# Fitting a nanobody to a mixed surface on a phage tail protein

A surface that mixes hydrocarbon with charge poses two problems at once: a binder must cover the nonpolar groups without stranding their polar neighbours away from water. The site here, on a phage tail protein from Oxalobacteraceae, combines leucine, phenylalanine and proline with acids, amides and hydroxyls. The binder is a 126-residue nanobody.

Target sequence: MTQKYKVKVSNTVLVPVQGTLADSDGQAQPFKIVLVCERLAAKQLRTAFNTLNVVDIPQFLTPLIKGWREQDLVLEQDGTPAEFCSEALEALFNIAGIPQLVFNTYNAESAAKAKN

Starting nanobody: EVQLLESGGGLVQAGDSLRLSCAASGRTSSLKVMGWFRQAPGKEREFVAAIYLKFGLTYYADSVKGRFTISRDNAKNTVYLQMNSLKPEDTAIYYCAALTKVIPIIELTAETFEYWGQGTQVTVSS

Structure prediction before any mutation:
């Protein structure tokens, strides 16, 4: 059976994640990554929100992520930004705090927002 | 080591329904994703559906979306494929597959899955 109605929203959510990380000299360096993600329905998000703990966040997010733009935290051996793949995403999510930051941003970007 | 055993295939007419089962045995606690692929004569094995076992997230190929439903019984390590409104183009050998790693849905291909069943034939006559 096909769906009776369709909803006017994109199946894709852009998730701009930014913050700072200390470099090899201990100096805070800004970063910005834009993840391209699959949109979940509000019911699925609410269910996940009620049952997730911090160690589960990468396993929840990984299926939803289709790619990234402007990513500069995970690098190839030659120092160029890594192309999106599951191994590169795993490396990104092994950086402390990144999975939580992505999760918070995903939820914020998935929700309808009031103007102002 | 994981073993997968499909069942439920058969010969049906267009418009009929059929339910496939895939029972997993062995080190099943390591499984993160289970799914179904199919291979029609003379064609490459193609993705049909998958389920991420921890959170129950499901994903379907466009050709089956709305007609097929993947589900699971966590207590029995069994995954099901409910196939409704079957068409002659659904005729294929259906393979159960499993993966011990959570990866993005766009990487769910025949090359990324680690364990495979023997396959069960589904034939849909016009």
């Amino acid at each position: 059976m096909t769906q009776k109605y369709k909803v006017k929203v994109s199946n894709t959510v852009l998730v701009p994640v930014q913050g700072t990380l200390a470099d090899s000299d201990g100096q805070a360096q800004p970063f910005k990554i834009v993840l391209v993600c699959e949109r979940l329905a509000a019911k699925q998000l609410r269910t996940a929100f009620n049952t997730l703990n911090v160690v589960d966040i990468p396993q929840f997010l990984t299926p939803l992520i289709k790619g990234w733009r402007e990513q500069d935290l995970v690098l190839e051996q030659d120092g160029t930004p890594a192309e999106f793949c599951s191994e590169a995403l795993e490396a990104l999510f092994n950086i402390a705090g990144i999975p939580q930051l992505v999760f918070n941003t995903y939820n914020a970007e998935s929700a309808a927002k009031a103007k102002n | 080591e994981v073993q997968l055993l499909e069942s439920g295939g058969g010969l049906v007419q267009a418009g009929d329904s059929l339910r496939l089962s895939c029972a997993a045995s062995g080190r099943t606690s390591s499984l993160k994703v289970m799914g179904w692929f199919r291979q029609a004569p003379g064609k490459e094995r193609e993705f049909v559906a998958a389920i991420y076992l921890k959170f129950g997230l499901t994903y379907y190929a466009d050709s089956v979306k709305g007609r097929f439903t993947i589900s699971r019984d966590n207590a029995k390590n069994t995954v099901y494929l409910q196939m409704n409104s079957l068409k002659p183009e659904d005729t294929a050998i259906y393979y159960c597959a499993a993966l011990t790693k959570v990866i993005p849905i766009i990487e769910l291909t025949a090359e990324t899955f680690e364990y495979w069943g023997q396959g069960t034939q589904v034939t849909v006559s016009s």

Numbering is sequential along each chain, without an antibody scheme. All structures and effects on binding are computed estimates, not measurements.

Initially, binder CDR2 lies against the target's helical residues from Asp56 to Pro63, while CDR3 reaches from Gln59 and Pro63 across to Phe84 and Ser86. Each variant makes substitutions in the baseline, the best binder so far.

## 1. Positions 54 and 55

With Lys54 to Arg and Phe55 to Asn, the binder is predicted to bind much less tightly. In the baseline, Lys54 forms a salt bridge with target Asp56, and Phe55 rests against target Leu52, Asp56, Gln59 and Phe60. The variant cannot be placed reliably. Arginine keeps the charge, so losing the aromatic ring is the likelier cause.

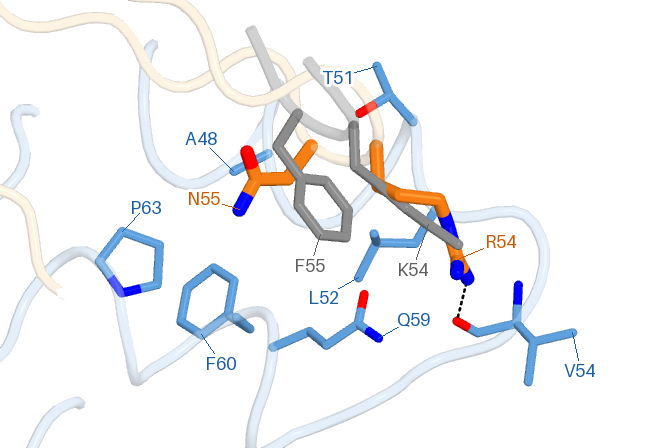
Lys54 to Arg and Phe55 to Asn near target Leu52, Gln59 and Phe60, with old side chains gray, new ones orange and target residues blue. Here and below, any dashes link polar atoms that lie close in one sampled model; the text follows the consensus of the predictions, so the two can differ.

## 2. Positions 101, 103 and 104

In this model, Lys101 to Leu, Ile103 to Ala and Pro104 to Arg leave the binder far worse at binding. Lys101 pairs with target Glu90, Ile103 touches target Ser86, and Pro104 sits against target Thr62, Phe84 and Ser86. No dependable binding geometry emerges, perhaps because arginine brings a long, charged chain into a partly nonpolar spot.

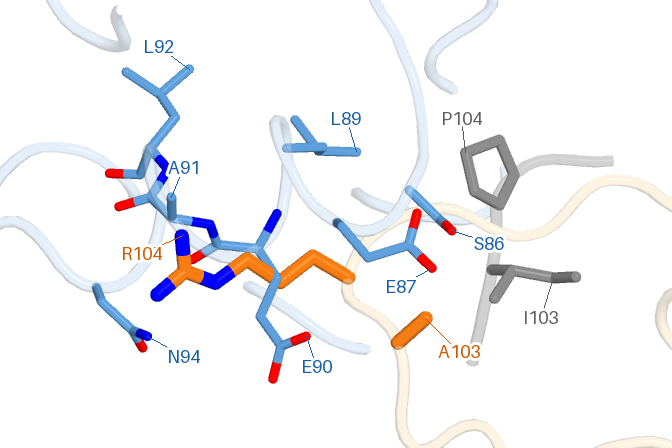
Ile103 to Ala and Pro104 to Arg, overlaid on the baseline pose near target Ser86, Leu89 and Glu90.

## 3. Positions 103 and 104

In silico, Ile103 to Val and Pro104 to Val should raise affinity. Val103 only grazes the target, but Val104 lies against target Phe84, Cys85 and Ser86 and hydrogen-bonds to Ser86 through its backbone. Valine has the amide hydrogen that proline lacks, which may permit this bond.

Binder Tyr59 gains a hydrogen bond to the backbone of target Pro63, while binder Ile105 loses one, and the Lys101 salt bridge disappears. Both valines enter the baseline.

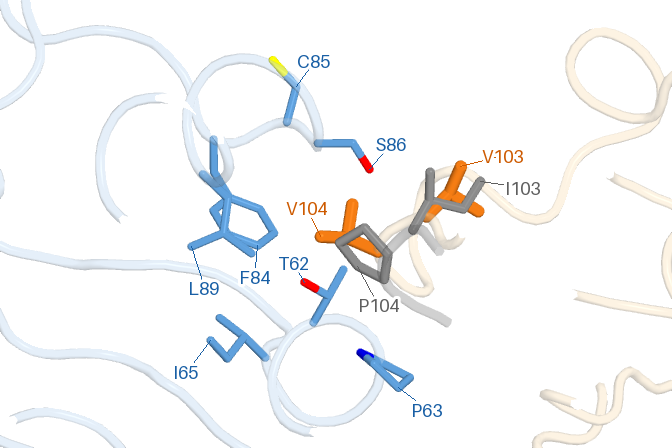
Ile103 to Val and Pro104 to Val near target Thr62, Phe84, Cys85 and Ser86.

## 4. Positions 103, 106 and 112

For Val103 to Ile, Ile106 to Pro and Thr112 to Asn, the affinity forecast is a steep decline. In the baseline, Val103 makes glancing contacts, Ile106 rests on target Phe84, and Thr112 has no lasting partner. The variant's position on the target is uncertain, and the contacts do not reveal why.

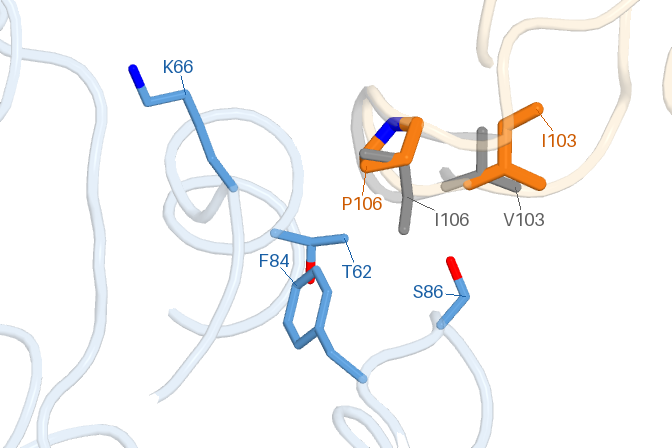
Val103 to Ile and Ile106 to Pro, overlaid on the baseline pose near target Thr62, Lys66 and Phe84.

## 5. Positions 52 and 57

Carrying Tyr52 to Ile and Leu57 to Ile, the nanobody is predicted to be a much weaker binder. Binder position 52 still touches target Pro63, but position 57 trades target Pro63 and Leu64 for Phe60, and binder Val102 leaves target Gln59. Both new residues are hydrophobic, so shape may be the problem: isoleucine branches close to the backbone and offers no flat face.

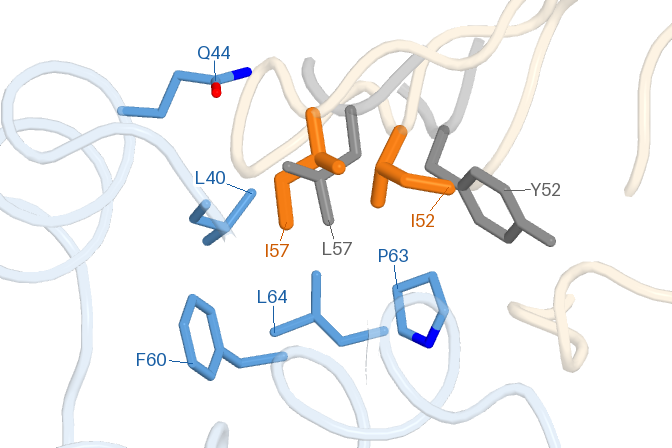
Tyr52 to Ile and Leu57 to Ile near target Phe60, Pro63 and Leu64.

## 6. Positions 55 and 104

With Phe55 to Tyr and Val104 to Arg, the modelled binder holds the target far less tightly. No trustworthy pose results. Both substitutions add polarity where hydrocarbon meets the target, Phe55 at Leu52 and Phe60, and Val104 at Phe84 and Cys85. Either could be responsible.

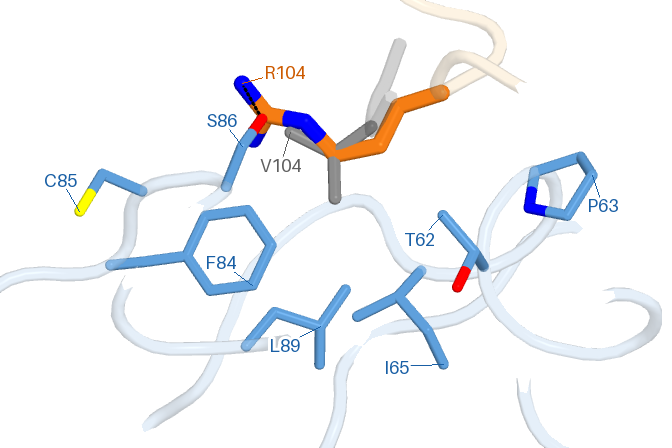
Val104 to Arg near target Phe84, Cys85, Ser86 and Leu89.

## 7. Positions 52, 56 and 106

In this model, Tyr52 to Phe, Gly56 to Glu and Ile106 to Pro leave the binder better at binding. Phe52 stays on target Pro63, Glu56 brushes target Gln44, and Pro106 adds target Lys66 to the existing Phe84 contact. Binder Tyr59 releases target Pro63, but binder Leu57 reaches target Leu40, and binder Ile105 gains target Leu64 and a backbone-to-backbone hydrogen bond with Ile65.

Proline may hold the loop in register for that bond, and is evidently tolerable here despite variant 4. All three substitutions join the baseline.

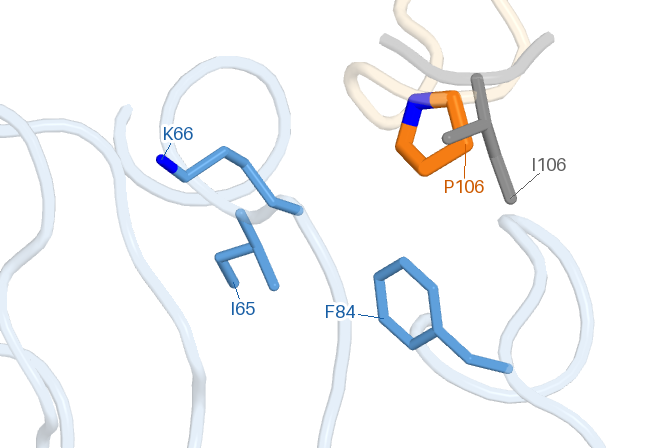
Ile106 to Pro near target Ile65, Lys66 and Phe84.

## 8. Positions 103 and 104

In silico, Val103 to Gln and Val104 to Thr should lower affinity sharply. Baseline Val104 nestles among target Phe84, Cys85, Ser86 and Leu89, whereas the variant finds no convincing placement. Threonine has valine's shape, so burying its hydroxyl may be the cost, although glutamine could also contribute.

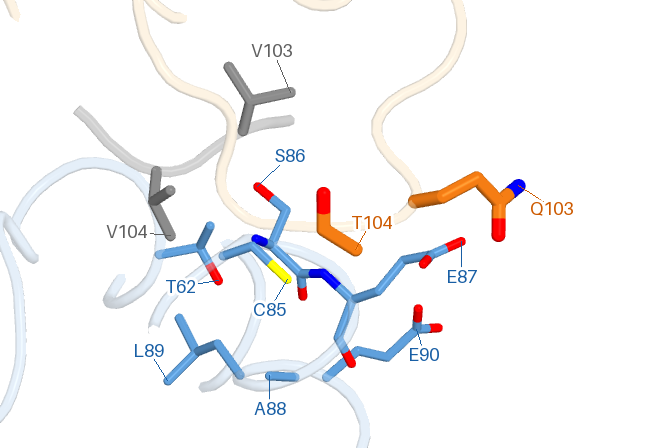
Val103 to Gln and Val104 to Thr, overlaid on the baseline pose near target Cys85, Ser86 and Leu89.

## 9. Positions 103 and 104

For Val103 to Thr and Val104 to Lys, predicted affinity falls far below the baseline. Again the complex is poorly defined. Every variant with a polar or charged residue at binder position 104 fares this way, suggesting that the patch at target Phe84 prefers hydrocarbon, though none changes that position alone.

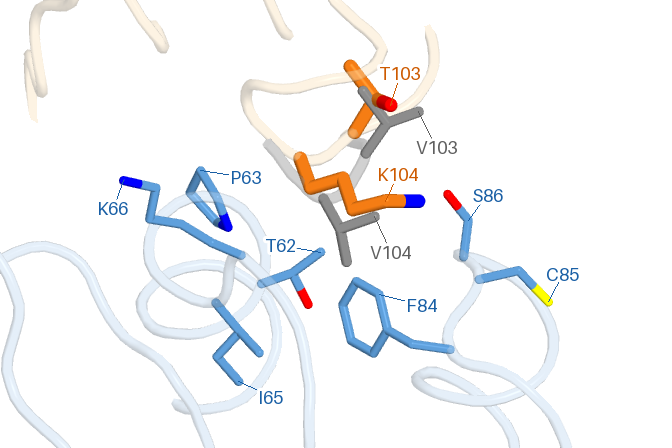
Val103 to Thr and Val104 to Lys near target Thr62, Phe84 and Ser86.

## 10. Positions 33 and 110

Carrying Val33 to Thr and Ala110 to Pro, the nanobody is expected to be a stronger binder. Neither position touches the target consistently, before or after, and binder Leu57 loses its contact with target Pro63. The contacts do not explain the gain, though proline might stiffen CDR3. Both substitutions are carried forward.

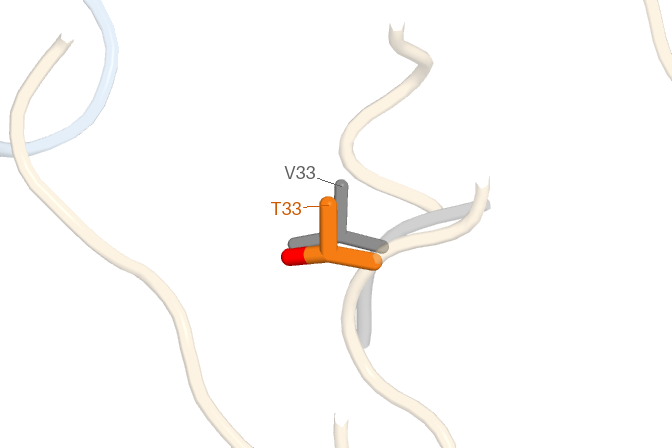
Val33 to Thr, with no target residue close enough to draw.

## 11. Positions 56 and 106

With Glu56 to Phe and Pro106 to Leu, the binder is predicted to bind less tightly. Phe56 finds no steady partner, and Leu106 loses target Lys66 and only skims Phe84. Binder Ile105 gives up target Leu64 and its hydrogen bond with Ile65, as expected if proline sets the local backbone. Binder Tyr59 also loses a contact with target Glu38.

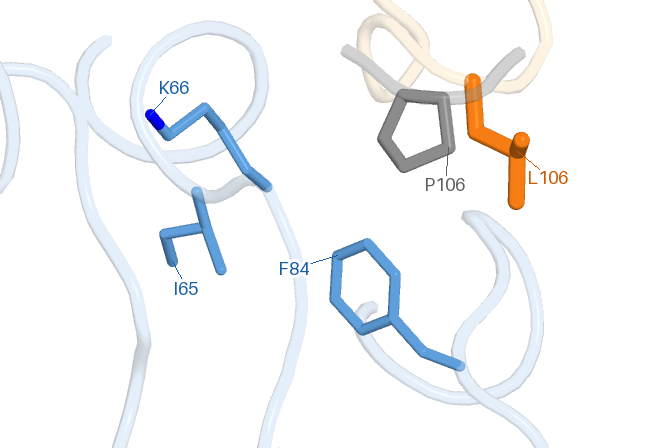
Pro106 to Leu near target Ile65, Lys66 and Phe84.

## 12. Positions 55 and 107

In this model, Phe55 to Tyr and Glu107 to Tyr leave the binder much worse at binding. Tyr55 keeps target Leu52 and Phe60 and hydrogen-bonds to Asp56, but loses Gln59. Tyr107 still lies on target Cys85 and Ser86, yet forfeits glutamate's hydrogen bonds to the serine and its backbone. Binder Val104 also slips off Cys85. The new bond apparently cannot repay these losses.

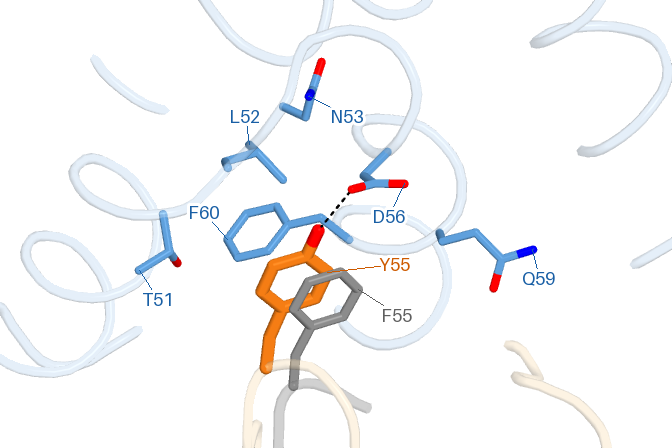
Phe55 to Tyr near target Leu52, Asp56, Gln59 and Phe60.

## 13. Positions 52 and 56

In silico, Phe52 to Leu and Glu56 to Lys should reduce affinity greatly. Binder position 52 still meets target Pro63, and Lys56 still brushes target Gln44, while binder Leu57 loses target Leu64. So small a change in contacts explains little. Aromatic faces stack well on proline, which would fit both this result and variant 5, but the charge reversal may also matter.

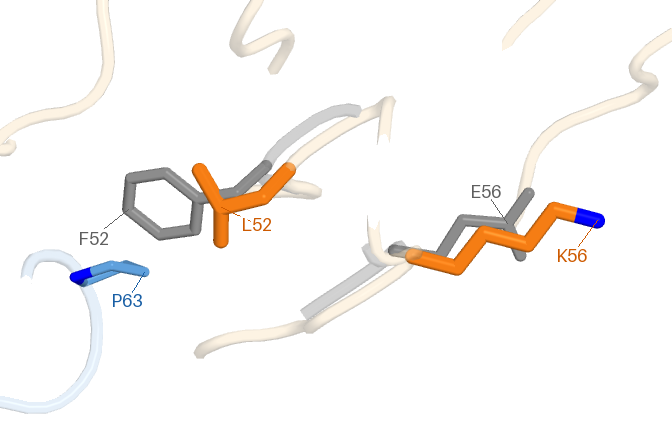
Phe52 to Leu and Glu56 to Lys, with target Pro63.

## 14. Positions 105 and 107

For Ile105 to Tyr and Glu107 to Asp, the computed outcome is a large drop in affinity. Ile105 touches every target residue from Pro63 to Lys66 and hydrogen-bonds to Ile65. Tyr105 sustains none of this, perhaps because it is too bulky. Asp107 keeps the hydrogen bonds to target Ser86, but the shorter chain no longer packs against Cys85 and Ser86.

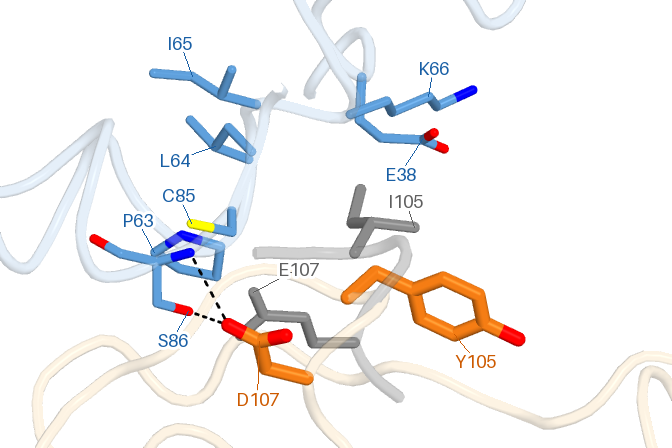
Ile105 to Tyr and Glu107 to Asp near target Leu64, Ile65, Lys66 and Ser86.

## 15. Positions 55, 102 and 107

Carrying Phe55 to Leu, Val102 to Thr and Glu107 to Lys, the nanobody is predicted to be a far weaker binder. Leu55 keeps target Phe60 and gains Ala48, but loses Leu52, Asp56 and Gln59. Thr102 adds hydrogen bonds to target Gln59 while leaving Thr62, and Lys107 loses the bonds to target Ser86. The whole binder shifts, shedding contacts with target Glu38, Leu40 and Cys85, so the cost is hard to apportion.

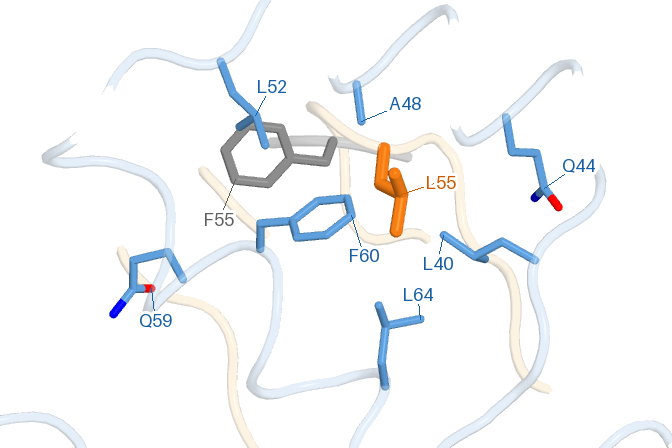
Phe55 to Leu near target Ala48, Leu52 and Phe60.

## 16. Positions 54 and 106

With Lys54 to Asp and Pro106 to Phe, modelled binding is much less tight. Asp54 replaces the salt bridge to target Asp56 with a like charge and only grazes Gln59. Phe106 touches target Phe84 and Cys85 but leaves Lys66. As in variant 11, binder Ile105 loses target Leu64 and its bond to Ile65, again suggesting that proline organises this segment.

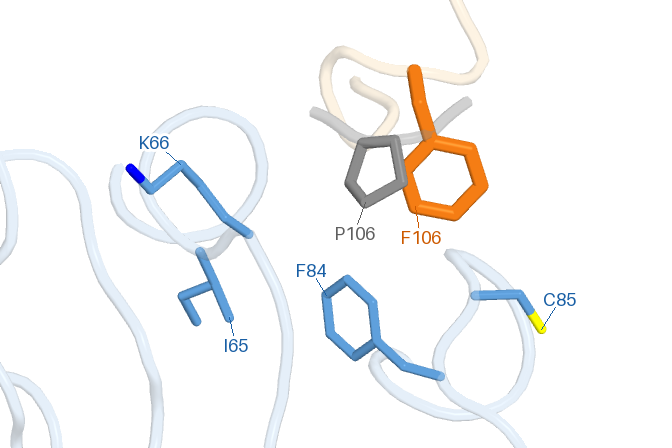
Pro106 to Phe near target Lys66, Phe84 and Cys85.

## What the target asks of a binder

The best design is variant 10, which has a confidently modelled interface and is predicted to bind far better than the start. It carries Val33 to Thr, Tyr52 to Phe, Gly56 to Glu, Ile103 to Val, Pro104 to Val, Ile106 to Pro and Ala110 to Pro.

Final nanobody: EVQLLESGGGLVQAGDSLRLSCAASGRTSSLKTMGWFRQAPGKEREFVAAIFLKFELTYYADSVKGRFTISRDNAKNTVYLQMNSLKPEDTAIYYCAALTKVVVIPELTPETFEYWGQGTQVTVSS

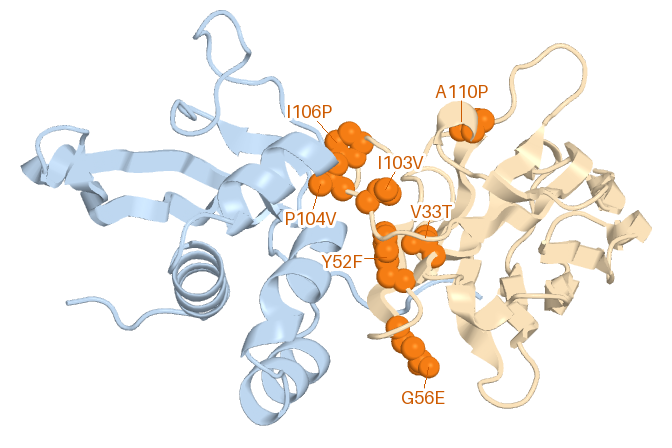
The final complex, with the target pale blue, the binder pale orange and side chains that differ from the start as orange spheres.

Because substitutions come in groups, preferences at single positions are inferences. In binder CDR2, the predictions favor an aromatic ring at 52 against target Pro63, lysine at 54 opposite target Asp56, phenylalanine at 55 over target Leu52 and Phe60, and leucine at 57 among target Leu40, Phe60 and Leu64.

In CDR3, they favor valine at 102 against target Thr62 and Pro63, and valine at 104 beside target Phe84 and Leu89. Isoleucine at 105, followed by proline, supports backbone pairing with target Ile65, and glutamate at 107 both packs and hydrogen-bonds at target Ser86.

The predictions argue against polar or charged side chains at binder position 104, bulk at 105, an acid at 54, and giving up Phe55, Pro106 or Glu107, even for a hydrogen bond elsewhere.